The target is an OmpA family protein from Catalinimonas alkaloidigena.

Target sequence: MGIFQFVLMVSLWFSGGKQGEAKVPTNRSDAMPIVEFQYGTTDLTEAGEQTLGQLGNYLRDSLDPAHFRFVLYSEISEKELKQDQFLDYKRCKVVIDALKKTGVESDLFMMRDSYVNNSIKASGVMYYVMGE

Starting nanobody, numbered sequentially along the chain: QVQLVESGGGLVQAGGSLRLSCAASGFTIDIYLVAWYRQAPGKEREWVAAIDADDYFTRYADSVKGRFTISRDNAKNTVYLQMNSLKPEDTAVYYCNVHEDDDDGGNDQYWGQGTQVTVSA

Folding the sequences together gives this model.
């Protein structure tokens, strides 16, 4: 039964049935998916690294880049932008470059304007998927 | 050797147009964020526009938005700044700058020597 169960688990994982919440965030009112960065830097937190790893698996396994765009934007404070006016871009670039190294197609990605929030719960790169 | 060369500056009447070029040699510009800055005499250098390597990102200073357009031609290893509706306050030396992706604010940057733009009233 071990080989049969292993094949079932792998099949569910690769068929896009790895979980019901594998769907891309839909702009819920709760916590938005975020790749978290250390304040004022382009360094990922441990949570940010874990999120980025999960995104790499999802994007490679679940999305056809001919039909979808992965949209990124930073949620960032005014203080951070005053220290580095391109920190928002640099963070998005870190995420995109990491995902491209995992085999995600470069044409999948889009950036949008940053969201400036001085009451940040977590500083980093927000993301969502946009369909055709 | 790494080099950036700005060109296309000159004297123009208010309301006129110029197109600046930033040509790179010794490296390929298609992997960097490129920005234009300008510096008027006695003033600090100010940022004008930026474009990234993969066309995910363009951004303009408020003072030039709608009048200036940044673009890139990777085949010519060159970034352009199309400047329309020029005003006397656009008079400055214009510099292009290449930003390397690193994790601090003191990132390695390469600068050109600049090209003079003078807008007469």
């Amino acid at each position: 039964m071990g080989i049969f169960q292993f094949v079932l688990m792998v099949s569910l994982w690769f068929s896009g049935g790895k979980q019901g919440e594998a769907k891309v965030p839909t702009n819920r009112s709760d916590a938005m998916p975020i790749v978290e960065f250390q304040y004022g830097t382009t360094d990922l937190t441990e949570a940010g690294e874990q999120t980025l790893g999960q995104l790499g698996n999802y994007l490679r396994d679940s999305l056809d880049p001919a039909h979808f765009r992965f949209v990124l934007y930073s949620e960032i404070s005014e203080k951070e932008l005053k220290q580095d006016q391109f920190l928002d871009y640099k963070r998005c670039k870190v995420v995109i470059d990491a995902l491209k190294k995992t085999g995600v197609e470069s044409d999948l990605f889009m950036m949008r304007d940053s969201y400036v929030n001085n009451s940040i719960k977590a500083s980093g790169v927000m993301y969502y998927v946009m369909g055709e | 050797q790494v080099q950036l060369v700005e060109s296309g500056g000159g004297l123009v009447q208010a309301g006129g147009s110029l197109r600046l070029s930033c040509a790179a040699s010794g490296f390929t510009i298609d992997i960097y964020l490129v920005a234009w800055y300008r510096q008027a005499p006695g003033k600090e250098r100010e940022w004008v526009a930026a474009i990234d390597a993969d066309d995910y990102f363009t951004r303009y200073a408020d003072s030039v938005k709608g009048r200036f357009t940044i673009s890139r031609d990777n085949a010519k290893n060159t970034v352009y700044l199309q400047m329309n509706s020029l005003k006397p306050e656009d008079t400055a030396v214009y510099y292009c700058n290449v930003h390397e992706d690193d994790d601090d604010g003191g990132n390695d940057q390469y600068w050109g020597q600049g090209t003079q733009v003078t807008v007469s009233a």

All structures and changes in binding described here are computed predictions, not measurements.

The first variant changes binder Phe57 to Trp, Asp102 to Tyr and Asp104 to Gly, and is predicted to disfavor complex formation relative to the starting design. In CDR2, Trp57 packs against target Phe86, Tyr89 and Met111, just as Phe57 does. In CDR3, Tyr102 trades glancing contacts with target Thr42 and Lys90 for packing on Val94, while position 104 stays unengaged. These contacts do not explain the decline, and the starting sequence remains the working design.

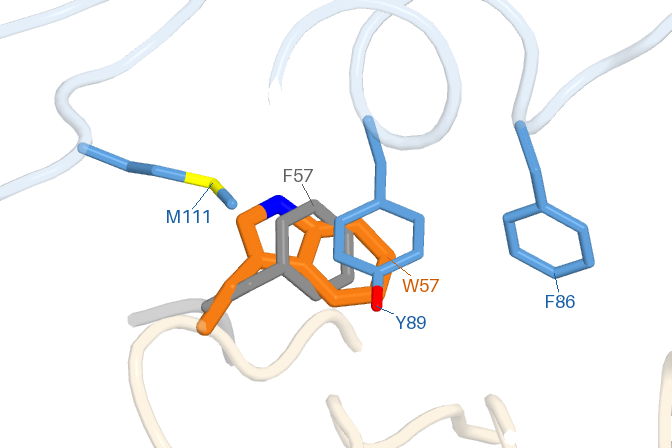
Binder Phe57 to Trp beside target Phe86, Tyr89 and Met111, with the old side chain gray, the new one orange and target residues blue. Each close-up shows one of several predicted models, with close polar atoms joined by dashes; some don't hold up in repeat predictions, and the text doesn't count them.

Changing CDR3 Asp101 to Arg, Asp104 to Gly and Asn107 to Asp makes the predicted interaction stronger. Asp101 pairs with target Lys93 but lies near the like-charged Asp97, whereas Arg101 forms a salt bridge with Asp97. Asp107 turns a marginal contact with target Lys90 into a salt bridge, despite the nearby target Asp84. Gly104 makes no steady contact, and binder Tyr32 gains packing on target Tyr89 and Lys93 plus a backbone hydrogen bond to Tyr89. Better charge matching along this target helix plausibly contributes. All three replacements enter the working design.

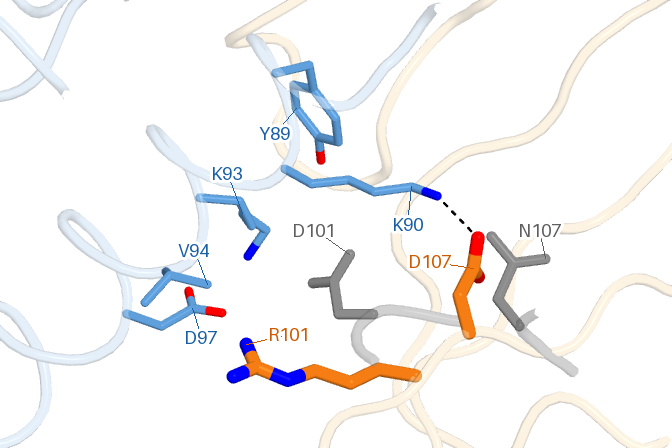
Binder Asp101 to Arg and Asn107 to Asp, with target Tyr89, Lys90, Lys93, Val94 and Asp97.

Should CDR1 Ile29 to Leu be adopted, the target is expected to be held more weakly than by the working design. Neither side chain touches the target steadily, yet binder Tyr32 loses its hydrogen bond and packing at target Tyr89 and Lys93. Ile29 may therefore help shape the loop that presents Tyr32, and it is retained.

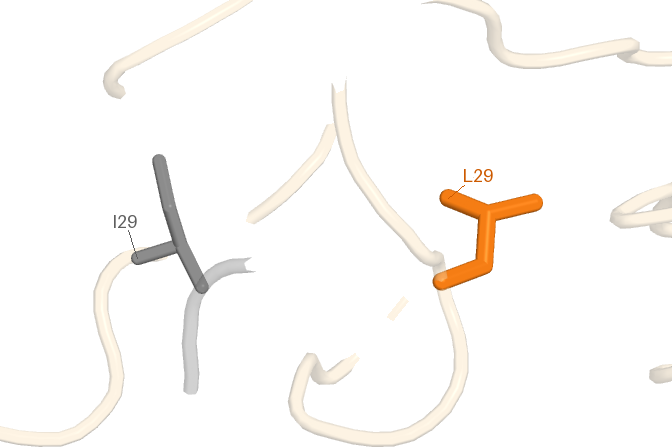
Binder Ile29 to Leu, with the earlier binder laid onto the new pose and no target residue close enough to draw.

With binder Phe57 to Trp and Asp102 to Tyr included, the next variant is predicted to outbind the working design. Phe57 now contacts only target Phe86 and Tyr89, and the larger indole also reaches Met111. Position 102 has no steady contact before or after. Binder Asp55 takes over the salt bridges to target Lys93 and Lys100 from Asp54, while binder Tyr56 loses target Ile96. Fuller hydrophobic coverage may help, but both replacements also occur in the first variant, so their value appears to depend on the surrounding sequence. Both are carried forward.

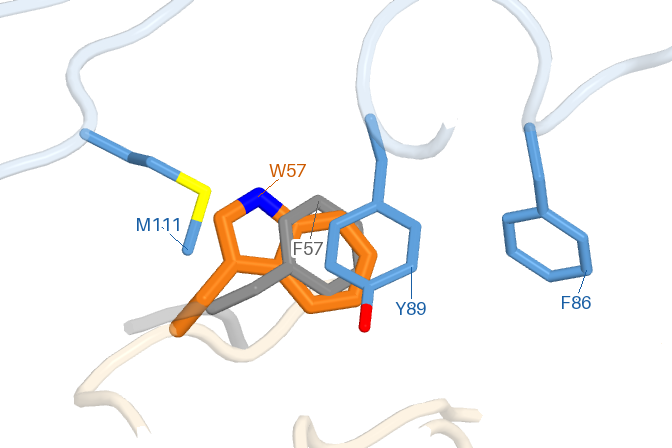
Binder Phe57 to Trp, with target Phe86, Tyr89 and Met111.

For CDR2 Asp52 to Glu, the computed outcome is a much looser binder than the working design. Asp52 packs on target Tyr89 and Lys93, hydrogen-bonds to the first and forms a salt bridge with the second. Glu52 keeps only the Tyr89 packing, and binder Asp55 loses both salt bridges, although Tyr56 gains contacts with target Ser106 and Met111. Since the charge is unchanged, the extra methylene probably misplaces the carboxylate. Asp52 stays.

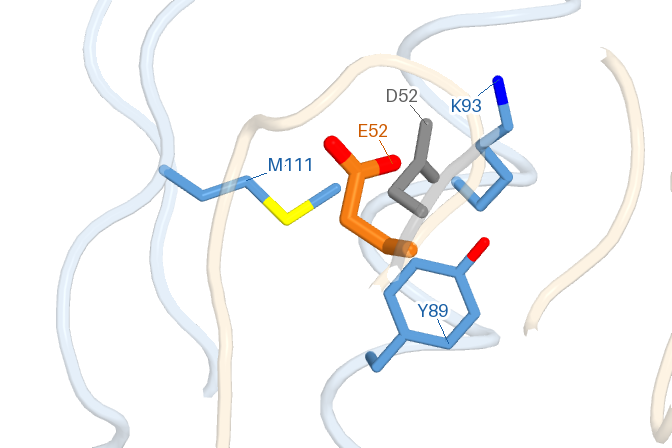
Binder Asp52 to Glu, with target Tyr89, Lys93 and Met111.

Together, binder Leu33 to Ile and Gly104 to Ser seem, in the prediction, to strongly disfavor complex formation. In CDR1, Ile33 keeps the packing of Leu33 on target Phe86 and Tyr89 and adds Lys90, while Ser104 stays unengaged. The pose shifts, bringing binder His99 onto Phe86 but parting Tyr32 from Tyr89 and ending the packing of Asp52 on Lys93. Branching near the backbone may fit the aromatic pair poorly, though Ser104 could also contribute. Neither is kept.

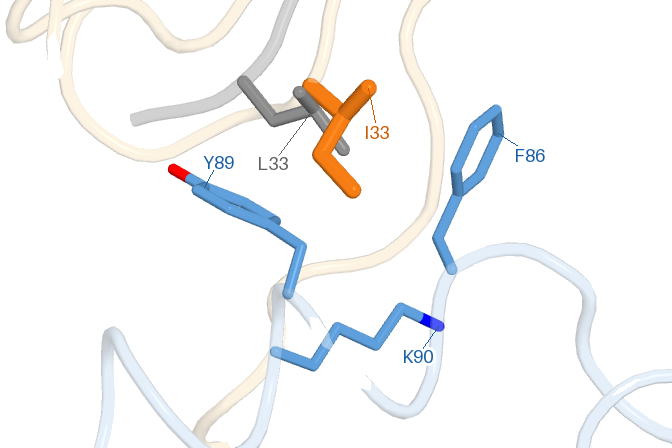
Binder Leu33 to Ile, with target Phe86, Tyr89 and Lys90.

Changing binder Arg101 to Thr makes the modelled interaction much weaker. The short, neutral side chain gives up the salt bridge to target Asp97 and makes no steady contact. The binder repositions, losing the Tyr32 contacts with target Tyr89 and the Asp52 packing on Lys93. Renewed contacts from binder Asp54 and Tyr56 do not compensate. This single replacement suggests that a long, positive side chain helps set the pose, and Arg101 is retained.

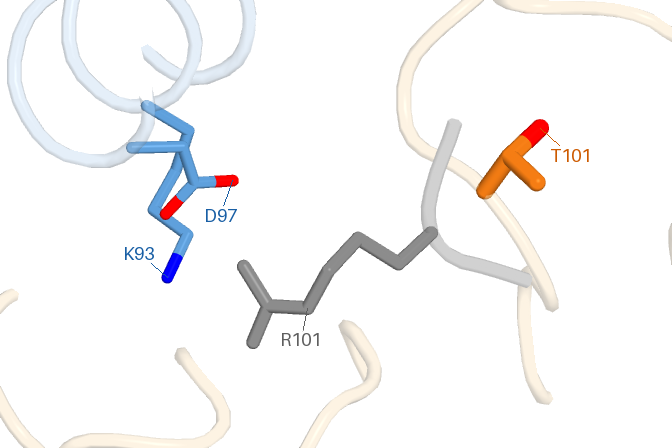
Binder Arg101 to Thr, with target Lys93 and Asp97.

Should binder Leu33 to Arg be adopted, the target is expected to be held far more weakly. Leu33 rests against target Phe86 and Tyr89, and with Arg no reliable complex is obtained. A long, charged side chain is probably hard to bury against these rings. The working design keeps Leu33.

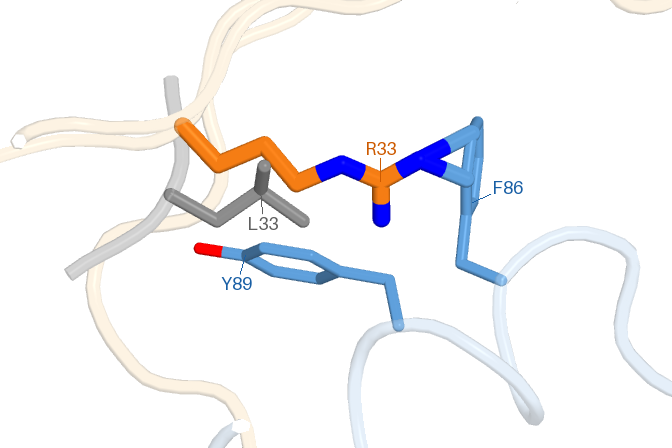
Binder Leu33 to Arg, with target Phe86 and Tyr89.

A variant carrying binder Trp57 to Phe, Gly105 to Pro and Asp107 to Ala is predicted to underperform the working design. Phe57 no longer reaches target Met111, position 105 loses a faint contact with Thr42, and Ala107 cannot pair with Lys90. In the altered pose, binder Asp55 loses its salt bridges and Asp52 its packing on Lys93, while Asp54 and Tyr56 gain contacts. Lost packing, lost charge pairing or a stiffer CDR3 could each be responsible. None of the three is kept.

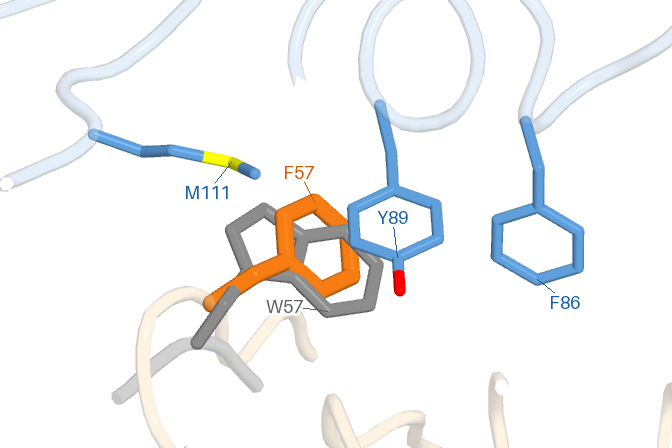
Binder Trp57 to Phe, with target Phe86, Tyr89 and Met111.

For binder Asp52 to Tyr, Asp103 to Tyr and Gly104 to Tyr, the computed outcome is much looser binding. The variant has no dependable placement on the target. Positions 103 and 104 have no steady contacts to lose, so suspicion falls on the bulky, neutral ring displacing the carboxylate that engages target Tyr89 and Lys93. An effect on CDR3 cannot be excluded, and the variant is set aside.

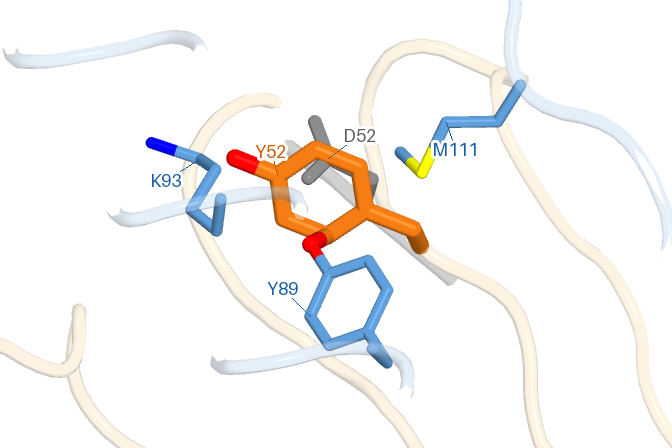
Binder Asp52 to Tyr, with target Tyr89, Lys93 and Met111.

In combination, binder Leu33 to Glu, Asp52 to Glu and Gly105 to Val are predicted to strongly disfavor complex formation. The bound arrangement is too uncertain to assign contacts. Glu52 is already unfavorable alone, and Glu33 would put a charge where leucine meets target Phe86 and Tyr89. The part played by Val105, at a position that only grazes target Thr42, is unresolved. The working design is unchanged.

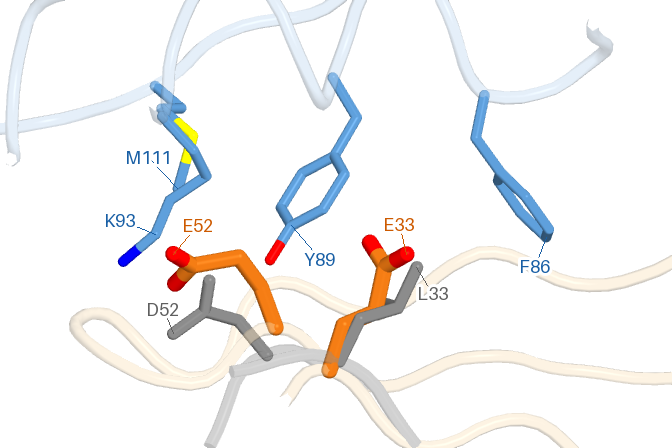
Binder Asp52 to Glu and Leu33 to Glu, with the variant laid onto the earlier pose beside target Phe86, Tyr89, Lys93 and Met111.

Changing binder Asp52 to Pro, Arg59 to Gly and Asp107 to Ser makes the predicted interaction far weaker, with no convincing complex. The replacements remove the charged partners of target Lys93, Asp88 and Lys90, respectively, along with hydrogen bonds to target Tyr89 and the Gln85 backbone. Their combined loss is a likely cause, and proline may also distort CDR2. None is carried forward.

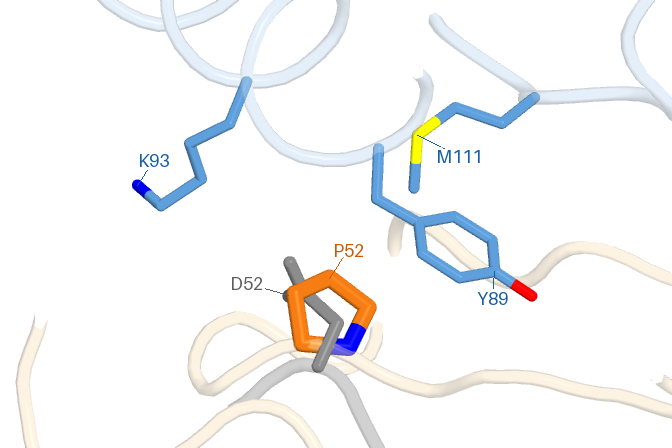
Binder Asp52 to Pro, with target Tyr89, Lys93 and Met111.

Should binder Leu33 to Lys and His99 to Leu be adopted, a much weaker hold on the target is expected. No trustworthy pose emerges. His99, in CDR3, only brushes target Lys90, whereas Leu33 packs on Phe86 and Tyr89. The result fits the idea that this aromatic patch tolerates charge poorly, although Leu99 is not tested separately. Both replacements are dropped.

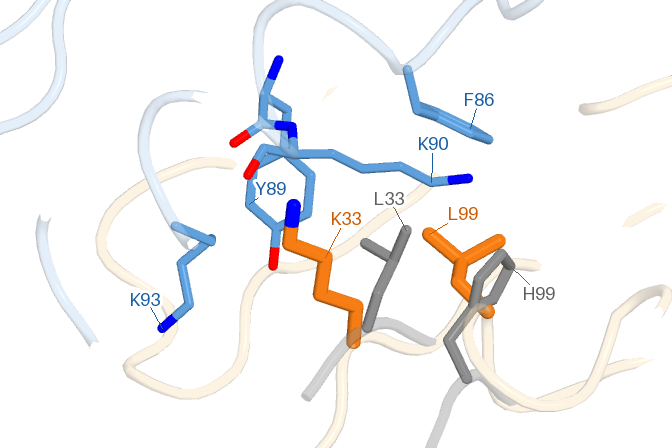
Binder Leu33 to Lys and His99 to Leu, with the variant laid onto the earlier pose beside target Phe86, Tyr89, Lys90 and Lys93.

With CDR2 Thr58 to Arg included, the binder is predicted to outbind the working design. Neither residue makes steady contact with the target. The salt bridges to target Lys93 and Lys100 pass from binder Asp55 back to Asp54, which also lies near the like-charged target Asp97. The contacts do not clearly explain the gain, which may arise indirectly through the CDR2 conformation. Arg58 joins the working design.

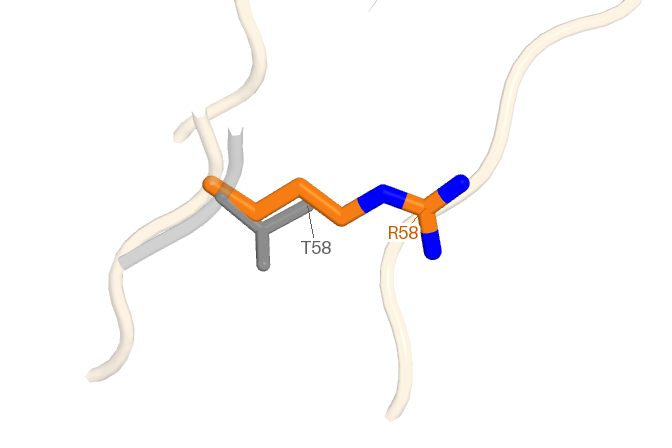
Binder Thr58 to Arg, with no target residue close enough to draw.

For binder Ala50 to Trp, Arg59 to Leu and Tyr102 to Gln, the computed outcome is a far looser complex with no well-defined pose. Ala50, in CDR2, sits directly against target Phe86, where an indole may not fit. Leu59 can supply neither the salt bridge to target Asp88 nor the side-chain hydrogen bond to the Gln85 backbone. Tyr102 has no steady contact to lose. The variant is not kept.

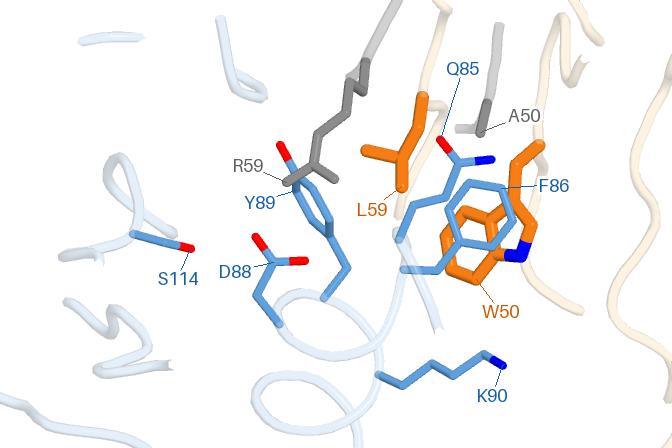
Binder Arg59 to Leu and Ala50 to Trp, with target Gln85, Phe86, Asp88, Tyr89, Lys90 and Ser114.

On its own, binder Tyr102 to Gln seems to leave predicted complex formation essentially unaffected. Neither side chain engages the target steadily, so an aromatic ring appears unnecessary here. This points to positions 50 and 59 as the source of the preceding loss. The working design retains Tyr102.

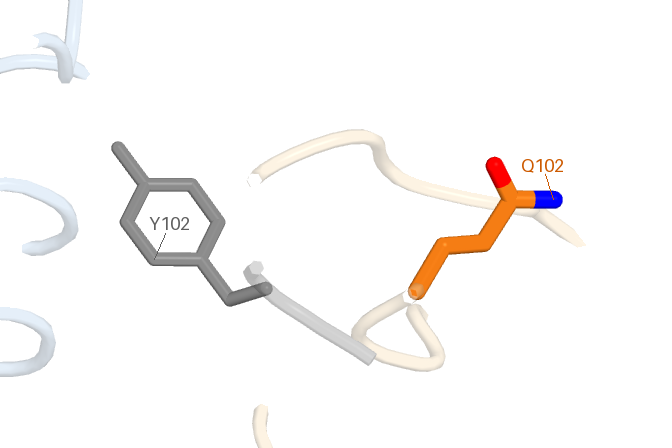
Binder Tyr102 to Gln, with the earlier binder laid onto the new pose and no target residue close enough to draw.

Changing binder Trp57 to Ile and Gly105 to His makes the modelled interaction much weaker, and the binder cannot be placed reliably. Isoleucine probably cannot cover target Phe86, Tyr89 and Met111 as the broad indole does. Gly105 has no steady contact, but its flexibility may matter, since every variant replacing it fares worse, always alongside other changes. Neither replacement is adopted.

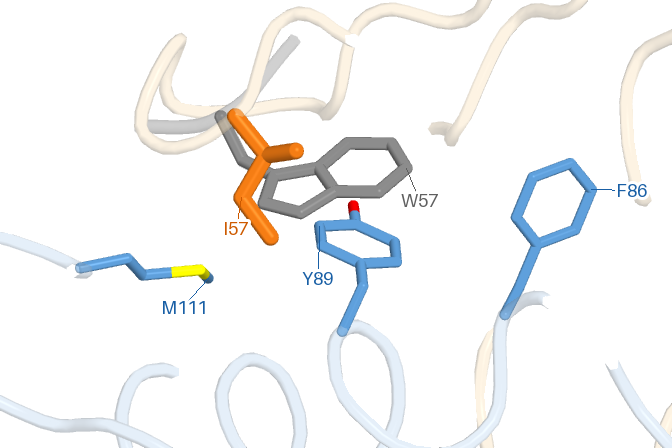
Binder Trp57 to Ile and its target neighbors Phe86, Tyr89 and Met111, with the variant laid onto the earlier pose.

Should binder Ala50 to Ile be adopted, the target is expected to be held much more weakly. Ile50 still packs on target Phe86, but the pose moves. Binder Tyr102 picks up target Tyr89, while Tyr32 loses its contacts with Tyr89 and Lys93. The added bulk probably pushes the partners out of register, and Ala50 stays.

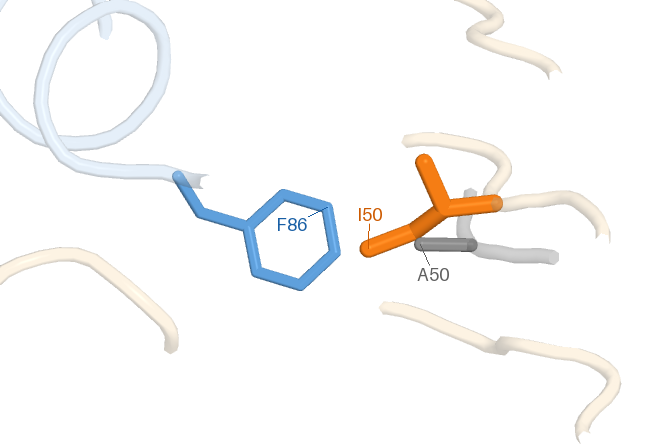
Binder Ala50 to Ile, with target Phe86.

The best design overall carries Phe57 to Trp, Thr58 to Arg, Asp101 to Arg, Asp102 to Tyr, Asp104 to Gly and Asn107 to Asp. It is predicted to bind far better than the starting nanobody, through a confidently modelled interface.

Final sequence: QVQLVESGGGLVQAGGSLRLSCAASGFTIDIYLVAWYRQAPGKEREWVAAIDADDYWRRYADSVKGRFTISRDNAKNTVYLQMNSLKPEDTAVYYCNVHERYDGGGDDQYWGQGTQVTVSA

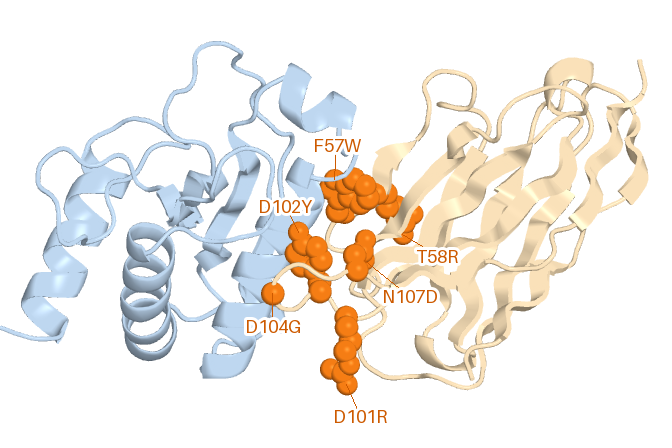
The final complex, with the target pale blue, the binder pale orange and side chains that differ from the start as orange spheres.

The predictions favor a close hydrophobic fit around target Phe86 and Tyr89. On the binder, this means leucine at 33, a small residue at 50 and a broad aromatic at 57, with framework Trp47 against target Gln85 and Phe86. Binder Tyr32 packs on target Tyr89 and Lys93, and Tyr56 covers target Ile96, Phe109 and Met111 while hydrogen-bonding to the Ser106 backbone.

Around this core, they favor charges matched to the target helix. The binder's short Asp52 engages Tyr89 and Lys93, Asp54 pairs with Lys93 and Lys100, Arg59 with Asp88, and Asp107 with Lys90. Arginine is preferred at binder position 101, although its bridge to target Asp97 is not among the steady contacts of the final model. Binder Ile29 and Arg58 are favored without direct contact, while position 102 accepts Tyr or Gln. The changes to avoid, according to these predictions, are charge at 33, bulk at 50, a longer or neutral side chain at 52, and losing the arginine at 101.